Target: ribonuclease VapC from an unclassified Chloroflexota bacterium, possibly one domain of the full protein: MSRVFVDTSALLALLDRADPRHEPARAAFETLADSELMTHGYVVAETIAVTRRRLGVEGVITLLDDILPVIDVAPVEPAMHVKAQALYRESLSSGTSFVDRVSLAVIERDGITSALALDPDLAGPGLTLLPPP

Binder: the starting nanobody, numbered straight along the chain rather than by an antibody scheme: QVQLVESGGGLVQAGGSLRLSCVVSGSIFGPYSNGWYRQAPGKQRELVAAISSVDSTYYVDSVKGRFTISKDNAKKTVYLQMNSLKPEDTADYFCNLRAILYRDLDVWGQGTQVTVSS

A model of the two together, with the target as the first chain:
Amino acid sequence: MSRVFVDTSALLALLDRADPRHEPARAAFETLADSELMTHGYVVAETIAVTRRRLGVEGVITLLDDILPVIDVAPVEPAMHVKAQALYRESLSSGTSFVDRVSLAVIERDGITSALALDPDLAGPGLTLLPPP
Amino acid sequence: QVQLVESGGGLVQAGGSLRLSCVVSGSIFGPYSNGWYRQAPGKQRELVAAISSVDSTYYVDSVKGRFTISKDNAKKTVYLQMNSLKPEDTADYFCNLRAILYRDLDVWGQGTQVTVSS
């Protein structure tokens, strides 16, 4: 089974029932129930922070206890952090976040071809976004 | 269909105890969590206690050490043991079941009134 990368945008849409893309995100997660889901620690940190602000403790409990256990969370290695930071510094005008730079590096390193993501900044050749835009 | 039925509310003197029960009917695929919420008159509904799919618990600060959430999977029942009750605990108490990862469930009971007299 190929691994599927999970982005902050998909997790936030899943968690927030008021998001108009909530049901497409939930359905994409359901379709991938037998797939190997993975992400990295900076996505987790970002998602926790945003969830706490927008959805409160209930959202964070759901994220930490019901969602994250089914996702393989890889550490961000020092070399990857440095590479992503340099790329971010070079492209400040693009609007691509630092977390997205780390995500793109993980996707490339691991040969990932599918991502649970609603963020167009992750779109690119060789990567299929779920749910489809 | 998943349904929740609460019981155990009533009138109790300050310092007393009550045990709320929430019977869950139906089948649930995947991880889910249960919570007890309360709503006092003129206030928004607030989370009081939660128990996650991995049996980790959460309590709002005002009830820590006094309230205990637990579940009995054989009886499909979620409990809220409320000890050392205070007048400010007076509210309608609601049981909730939430599943989001593979199914979109957000199920509420009808509520049970708890009144704590001084």
């Amino acid at each position: 089974m190929s691994r599927v990368f999970v982005d902050t945008s998909a997790l936030l849409a899943l968690l927030d029932r008021a998001d108009p893309r909530h049901e497409p995100a939930r359905a994409a997660f359901e379709t991938l129930a037998d797939s190997e889901l993975m992400t990295h620690g900076y996505v987790v940190a970002e998602t926790i922070a945003v969830t706490r602000r927008r959805l409160g403790v209930e959202g964070v409990i759901t994220l930490l206890d019901d969602i994250l256990p089914v996702i393989d969370v890889a550490p961000v290695e020092p070399a990857m952090h440095v590479k992503a930071q340099a790329l971010y510094r070079e492209s400040l005008s693009s609007g691509t976040s630092f977390v997205d730079r780390v995500s793109l590096a993980v996707i490339e390193r691991d040969g990932i071809t599918s991502a649970l993501a609603l963020d167009p900044d992750l779109a690119g050749p060789g990567l299929t976004l779920l749910p489809p835009p | 269909q998943v349904q929740l039925v609460e019981s155990g509310g009533g009138l109790v003197q300050a310092g007393g105890s009550l045990r709320l029960s929430c019977v869950v009917s139906g089948s649930i695929f995947g991880p889910y969590s249960n919570g007890w919420y309360r709503q006092a008159p003129g206030k928004q509904r607030e989370l009081v206690a939660a128990i996650s799919s991995v049996d980790s618990t959460y309590y709002v600060d005002s009830v820590k050490g006094r309230f205990t959430i637990s579940k009995d999977n054989a009886k499909k029942t979620v409990y809220l043991q409320m000890n050392s009750l205070k007048p400010e605990d007076t509210a309608d108490y609601f049981c909730n079941l939430r599943a989001i990862l593979y199914r979109d469930l957000d199920v509420w009971g009808q509520g049970t009134q708890v009144t704590v007299s001084s």

Everything here is computed, not measured: a structure prediction model supplies the complexes, and each effect comes from comparing how it scores their interfaces.

### Mutant 1: P31Y

Should P31Y go into the affinity-maturation round?

Prediction: No; it is expected to weaken binding, so the starting design stays the current lead. P31 sits in CDR1 of the binder, where it packs against the target's D66. With tyrosine there, the model finds no placement it trusts, so the new contacts can't be read. One inference is that a bulky aromatic ring fits poorly where a compact proline sat.

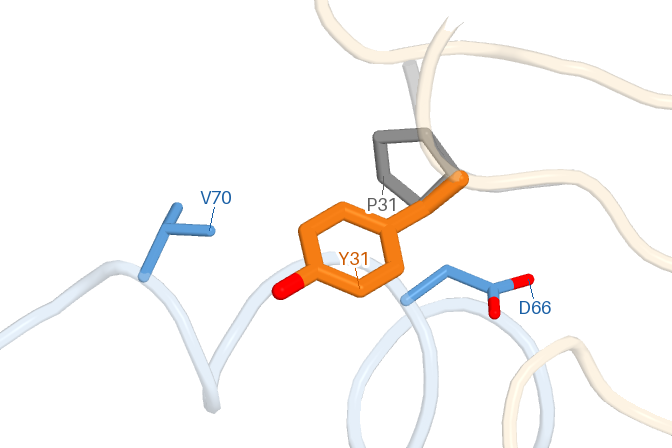
Close-up of P31Y with target residues D66 and V70; the old side chain is gray, the new one orange and the target blue. These views use one predicted model apiece and draw its polar contacts as dashes; the text follows the consensus of the predictions, so the two can differ.

### Mutant 2: Y32N

Can you tell me, please, whether binding to the target gets worse or better with the Y32N variant?

Prediction: Better, most likely, and N32 is carried forward into the current lead. Residue 32 is next door in CDR1, at the edge of the interface. The original tyrosine only grazes the target's D66, and the smaller, polar asparagine does much the same. The contacts don't explain the gain.

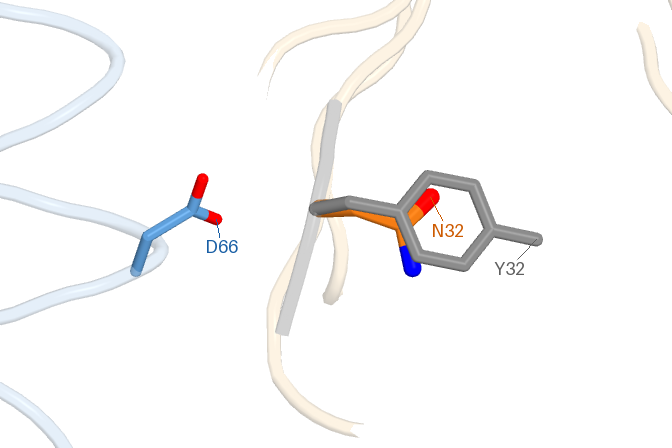
Close-up of Y32N beside target residue D66.

### Mutant 3: S52L

How does the S52L variant stack up against the current lead on binding?

Prediction: Far behind it, so S52 stays. This CDR2 serine hydrogen-bonds to the target's D65 and packs against it. The leucine variant has no pose the model is sure of. The likely problem is polarity: leucine's greasy side chain cannot hydrogen-bond to an acidic residue.

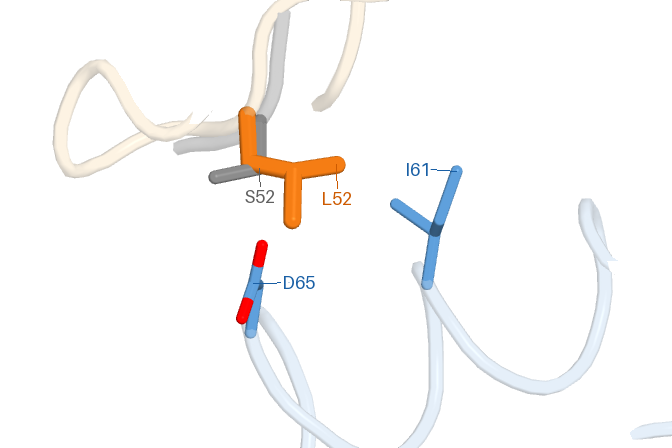
Close-up of S52L, laid onto the earlier design's pose, with target residues I61 and D65.

### Mutant 4: L101Q

Should L101Q go into the affinity-maturation round?

Prediction: No; it is expected to undermine binding badly, and L101 is kept. L101 lies in CDR3, packed against F29, I67 and V70 of the target. Once glutamine replaces it, the modelled pose is too uncertain to interpret. A plausible reason is that a polar side chain is a poor match for such greasy neighbors.

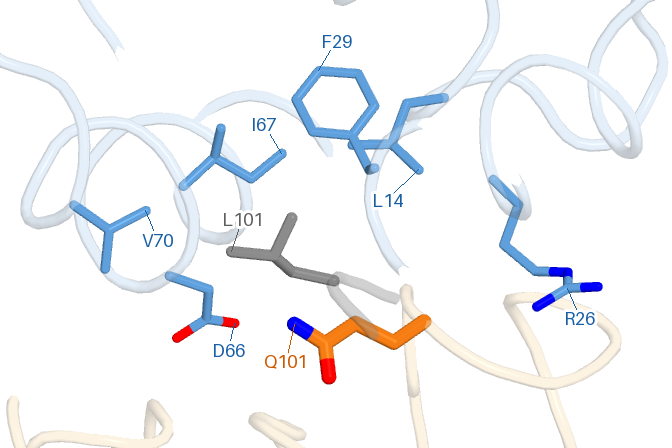
Close-up of L101Q with target residues L14, R26, F29, D66, I67 and V70.

### Mutant 5: Y58K

Can you tell me, please, whether binding gets worse or better with the Y58K variant?

Prediction: Much worse, most likely, so the current lead keeps Y58. This tyrosine, in CDR2, rests on the target's V57 and I61. The lysine version gives no dependable pose. Lysine's charge probably sits badly against two greasy side chains that an aromatic ring can cover.

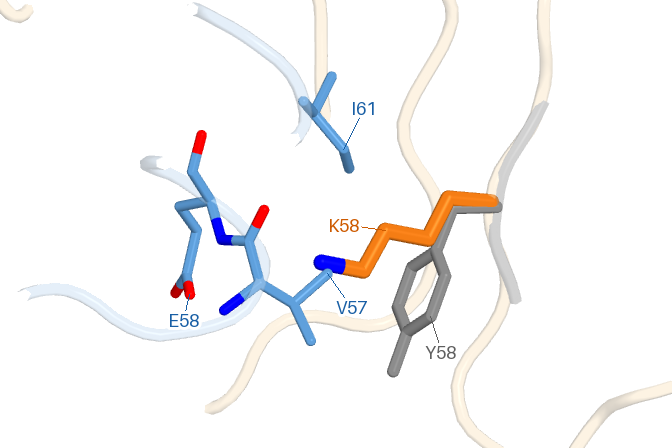
Close-up of Y58K, laid onto the earlier design's pose, with target residues V57, E58 and I61.

### Mutant 6: S56K

How does the S56K variant stack up against the current lead on binding?

Prediction: Ahead of it, and K56 joins the current lead. Position 56 is also in CDR2, on the fringe of the interface. Serine just brushes the target's D65, and lysine makes an equally light contact. Its positive charge may still be drawn to the negative charge of D65, though that is an inference and not a contact the model shows.

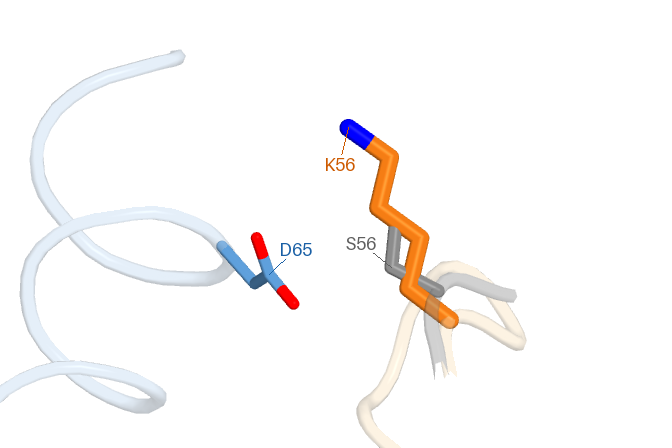
Close-up of S56K beside target residue D65.

### Mutant 7: N32K/R98N

Should N32K/R98N go into the affinity-maturation round?

Prediction: No; the pair is expected to undermine binding badly, and neither replacement is kept. In the current lead, N32 in CDR1 lightly touches the target's D66, and R98 in CDR3 lightly touches E58. With both changed, the model settles on no reliable pose. Losing arginine's positive charge near E58 could hurt, but the two replacements came together, so neither can be singled out.

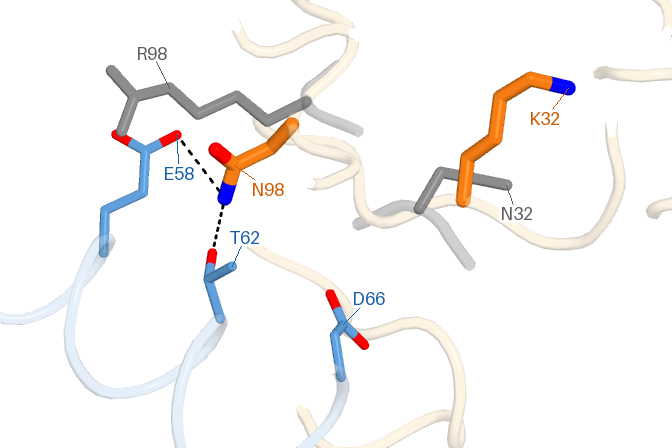
Close-up of R98N and N32K with target residues E58, T62 and D66.

### Mutant 8: G35M/D104G

Can you tell me, please, whether binding gets worse or better with the G35M/D104G variant?

Prediction: Better, most likely, and both replacements enter the current lead. G35, in CDR1, has no steady contact with the target, while M35 packs against E58. In CDR3, D104 forms a salt bridge with the target's R17, hydrogen-bonds to H22 and packs on R26, but it also sits near the like-charged E23. G104 keeps only a hydrogen bond from its backbone to R17.

Elsewhere, binder residues S33 and S53 gain hydrogen bonds to D66, and L101 gains packing on I67. Y37 loses its packing on E58, and I100 loses L15 and H22. Relief from the repulsion by E23 may help pay for the lost salt bridge, but the two effects can't be separated.

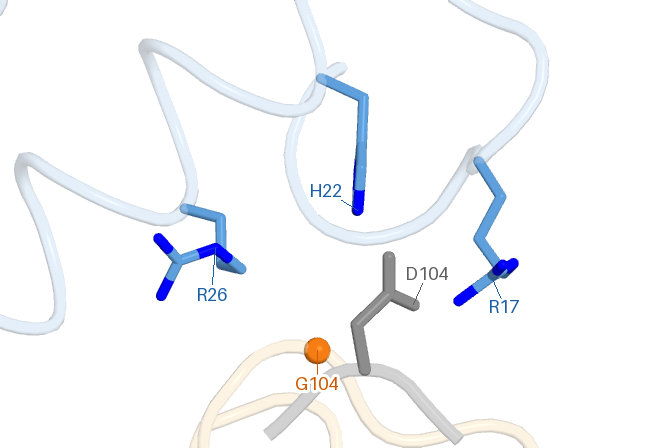
Close-up of D104G with target residues R17, H22 and R26.

### Mutant 9: N32Y

How does the N32Y variant stack up against the current lead on binding?

Prediction: Ahead of it, so tyrosine, the starting residue, returns to this CDR1 position and is carried forward. Both side chains do no more than skim the target's D66. The contacts don't account for the gain, nor for the earlier one in the opposite direction. The preference may depend on the rest of the design, which has changed in between.

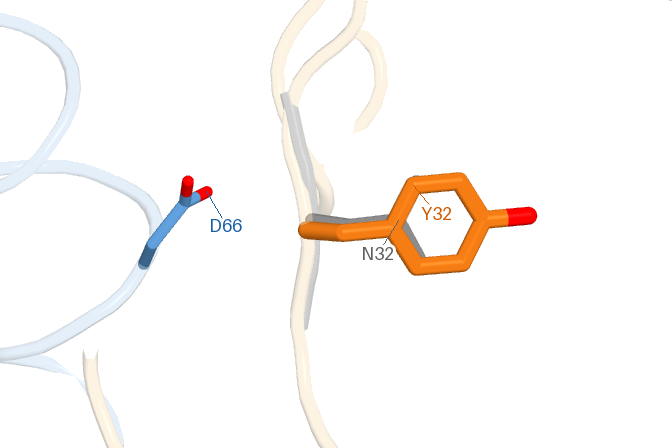
Close-up of N32Y beside target residue D66.

### Mutant 10: Y58V/Y102H

Should Y58V/Y102H go into the affinity-maturation round?

Prediction: No; it is expected to undermine binding badly, and both tyrosines stay. In CDR2, V58 still packs on the target's V57 and I61, as Y58 does. In CDR3, Y102 hydrogen-bonds through its backbone to R26 and packs on F29, E30 and A33, whereas H102 has no steady contact. The neighboring L101 also loses F29. Histidine's smaller, more polar ring may cover this patch less well, but the pair doesn't prove which replacement does the harm.

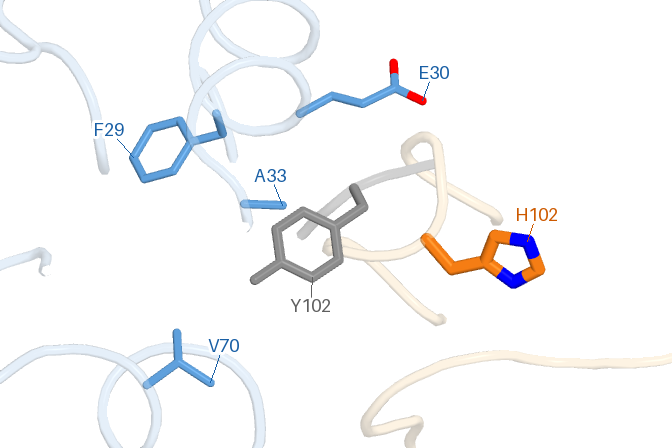
Close-up of Y102H with target residues F29, E30, A33 and V70.

### Mutant 11: S52T/Y58L

Can you tell me, please, whether binding gets worse or better with the S52T/Y58L variant?

Prediction: Much worse, most likely, and the current lead is unchanged. Both positions are in CDR2, and both look well served: T52 keeps the hydrogen bond to the target's D65 and adds packing on I61, while L58 still covers V57 and I61.

The rest of the interface shifts. I100 gains I67, R103 gains a backbone hydrogen bond to R26, and D106 gains a salt bridge with R17. Against that, S33 loses its backbone hydrogen bond to D66, M35 loses E58 and Y102 loses F29. Those losses may outweigh the gains, but the pair leaves open which replacement is responsible.

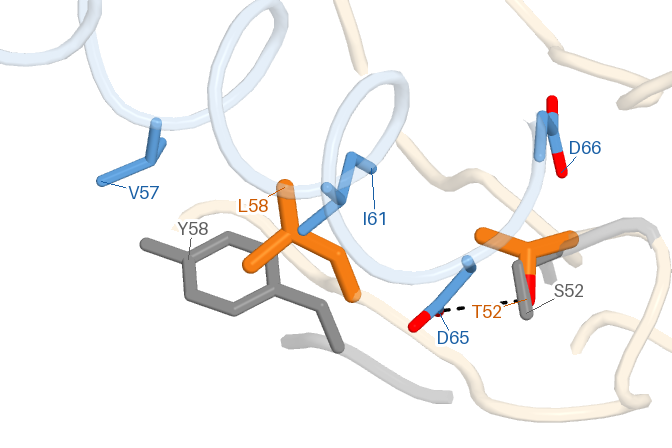
Close-up of S52T and Y58L with target residues V57, I61, D65 and D66.

### Mutant 12: I100V/R103V

How does the I100V/R103V variant stack up against the current lead on binding?

Prediction: Roughly level, so the current lead stands as it was. Both residues are in CDR3. I100 packs on the target's L14 and T62, and V100 holds both and adds L15. R103 hardly meets R26, and V103 does no more. Isoleucine and valine are similar greasy side chains, which probably explains why so little changes at position 100.

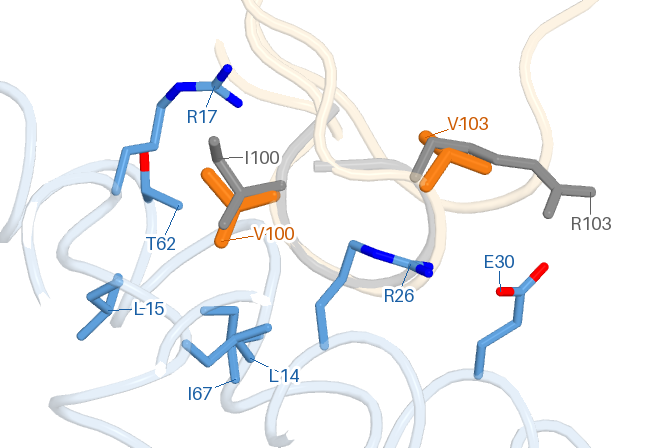
Close-up of I100V and R103V with target residues L14, L15, R17, R26, E30, T62 and I67.

### Mutant 13: L101P

Should L101P go into the affinity-maturation round?

Prediction: No; it is expected to undermine binding badly, and L101 remains. The CDR3 leucine packs on the target's F29, I67 and V70, while P101 reaches only L14. L47 gains packing on V57, but P31 loses D66, and S33 and S53 lose their backbone hydrogen bonds to it. Proline is smaller than leucine, so it probably fills the greasy patch less fully.

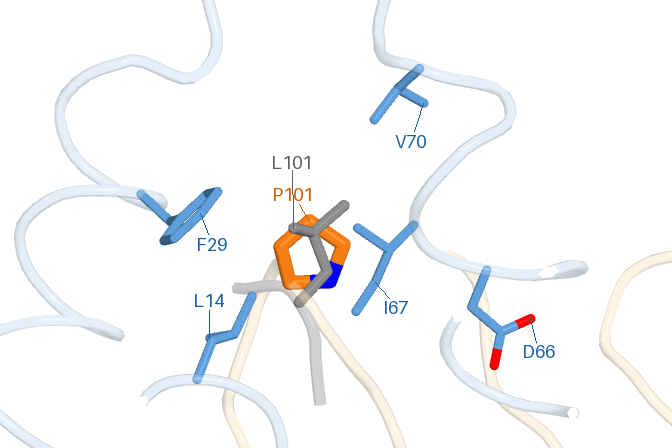
Close-up of L101P with target residues L14, F29, D66, I67 and V70.

### Mutant 14: R103H

Can you tell me, please, whether binding gets worse or better with the R103H variant?

Prediction: Better, most likely, and H103 is carried forward. At this CDR3 position, arginine and histidine alike make only passing contact with the target's R26, while nearby I100 gains packing on R17. Histidine usually carries less positive charge, which might ease repulsion from R26. That reading is tentative, since R103V, tried together with I100V, removes the charge too and shows no gain.

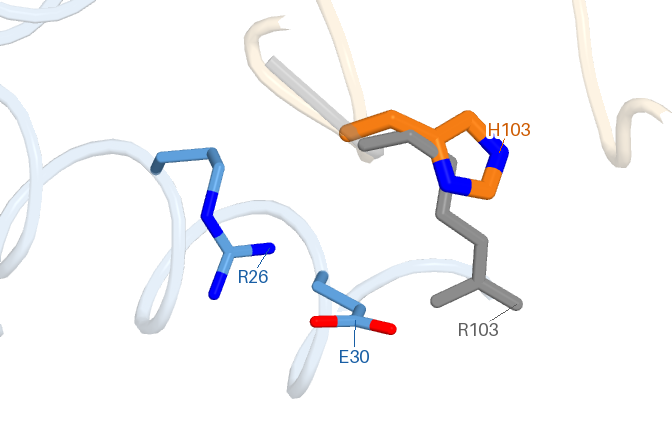
Close-up of R103H with target residues R26 and E30.

### Mutant 15: Y102F

How does the Y102F variant stack up against the current lead on binding?

Prediction: Far behind it, so Y102 stays. The CDR3 tyrosine hydrogen-bonds through its backbone to the target's R26 and packs on F29, E30 and A33. F102 keeps A33 and picks up V70, but loses the rest, and I100 loses R17. Phenylalanine lacks only tyrosine's hydroxyl, so that polar group may help hold the residue in place.

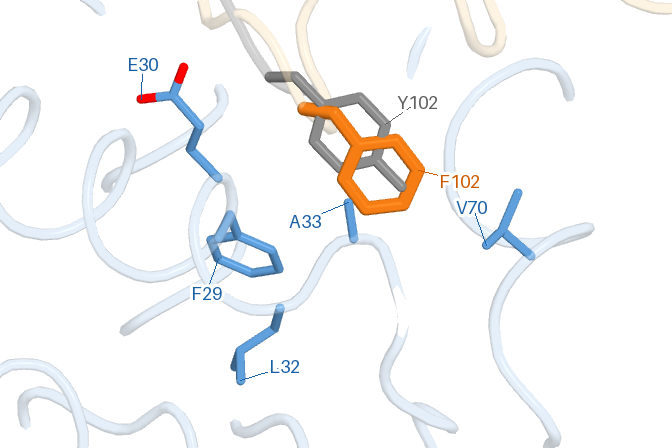
Close-up of Y102F with target residues F29, E30, L32, A33 and V70.

### Mutant 16: L101W

Should L101W go into the affinity-maturation round?

Prediction: No; it is expected to undermine binding badly, and the current lead keeps leucine in CDR3. W101 still packs on the target's F29 and I67, adds L14 and hydrogen-bonds to the backbone of D66, but gives up V70. I100 gains I67. S33 and S53 lose their backbone hydrogen bonds to D66, and S53 also loses its side chain's bond to the backbone of D65. Tryptophan's bulk may be pushing neighboring contacts aside.

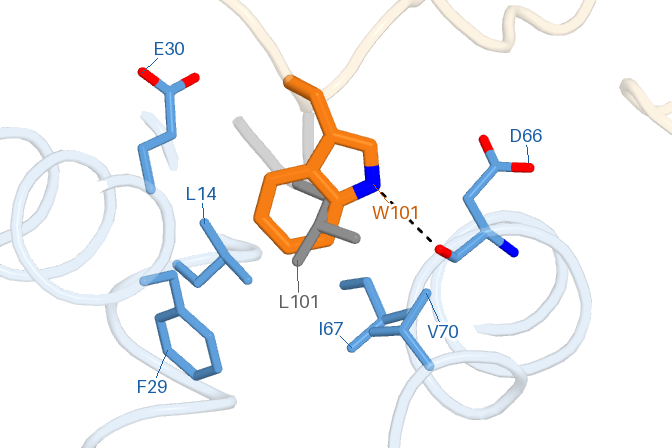
Close-up of L101W with target residues L14, F29, E30, D66, I67 and V70.

### The best design

The last lead is the best overall, and is predicted to bind far better than the start. It differs by S56K, G35M, D104G and R103H: QVQLVESGGGLVQAGGSLRLSCVVSGSIFGPYSNMWYRQAPGKQRELVAAISSVDKTYYVDSVKGRFTISKDNAKKTVYLQMNSLKPEDTADYFCNLRAILYHGLDVWGQGTQVTVSS

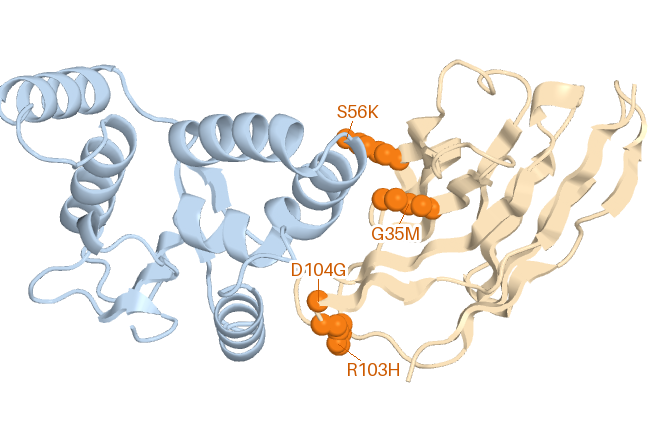
The whole final complex, with the target pale blue, the binder pale orange and the side chains that differ from the start shown as orange spheres.

### What this target wants from a binder

The predictions favor a greasy CDR3 tip. Position 101 wants leucine, set among F29, I67 and V70; polar glutamine, small proline and bulky tryptophan all fare far worse. Position 102 wants tyrosine, since phenylalanine fails alone and histidine fails in a pair. Position 100 suits isoleucine, and valine looks tolerable, though it was tried only alongside R103V.

Against the acidic pair D65 and D66, small hydrogen-bonding residues serve well: S33, S52 and S53. Leucine at 52 is strongly disfavored; threonine is unresolved, having been tried only with Y58L. Lysine at 56 helps, perhaps through its charge. P31 is better left alone.

Position 58 wants tyrosine over V57 and I61. Lysine fails there, and valine and leucine appear only in losing pairs, even though they keep the packing.

M35 and G104 are favored as a pair, their separate shares unknown, and H103 is favored for reasons the contacts leave unclear. Position 32 is ambiguous, with asparagine and tyrosine each ahead at different stages. Above all, the predictions advise against putting polar or charged side chains into the greasy patches, or giving up hydrogen bonds to D65 and D66.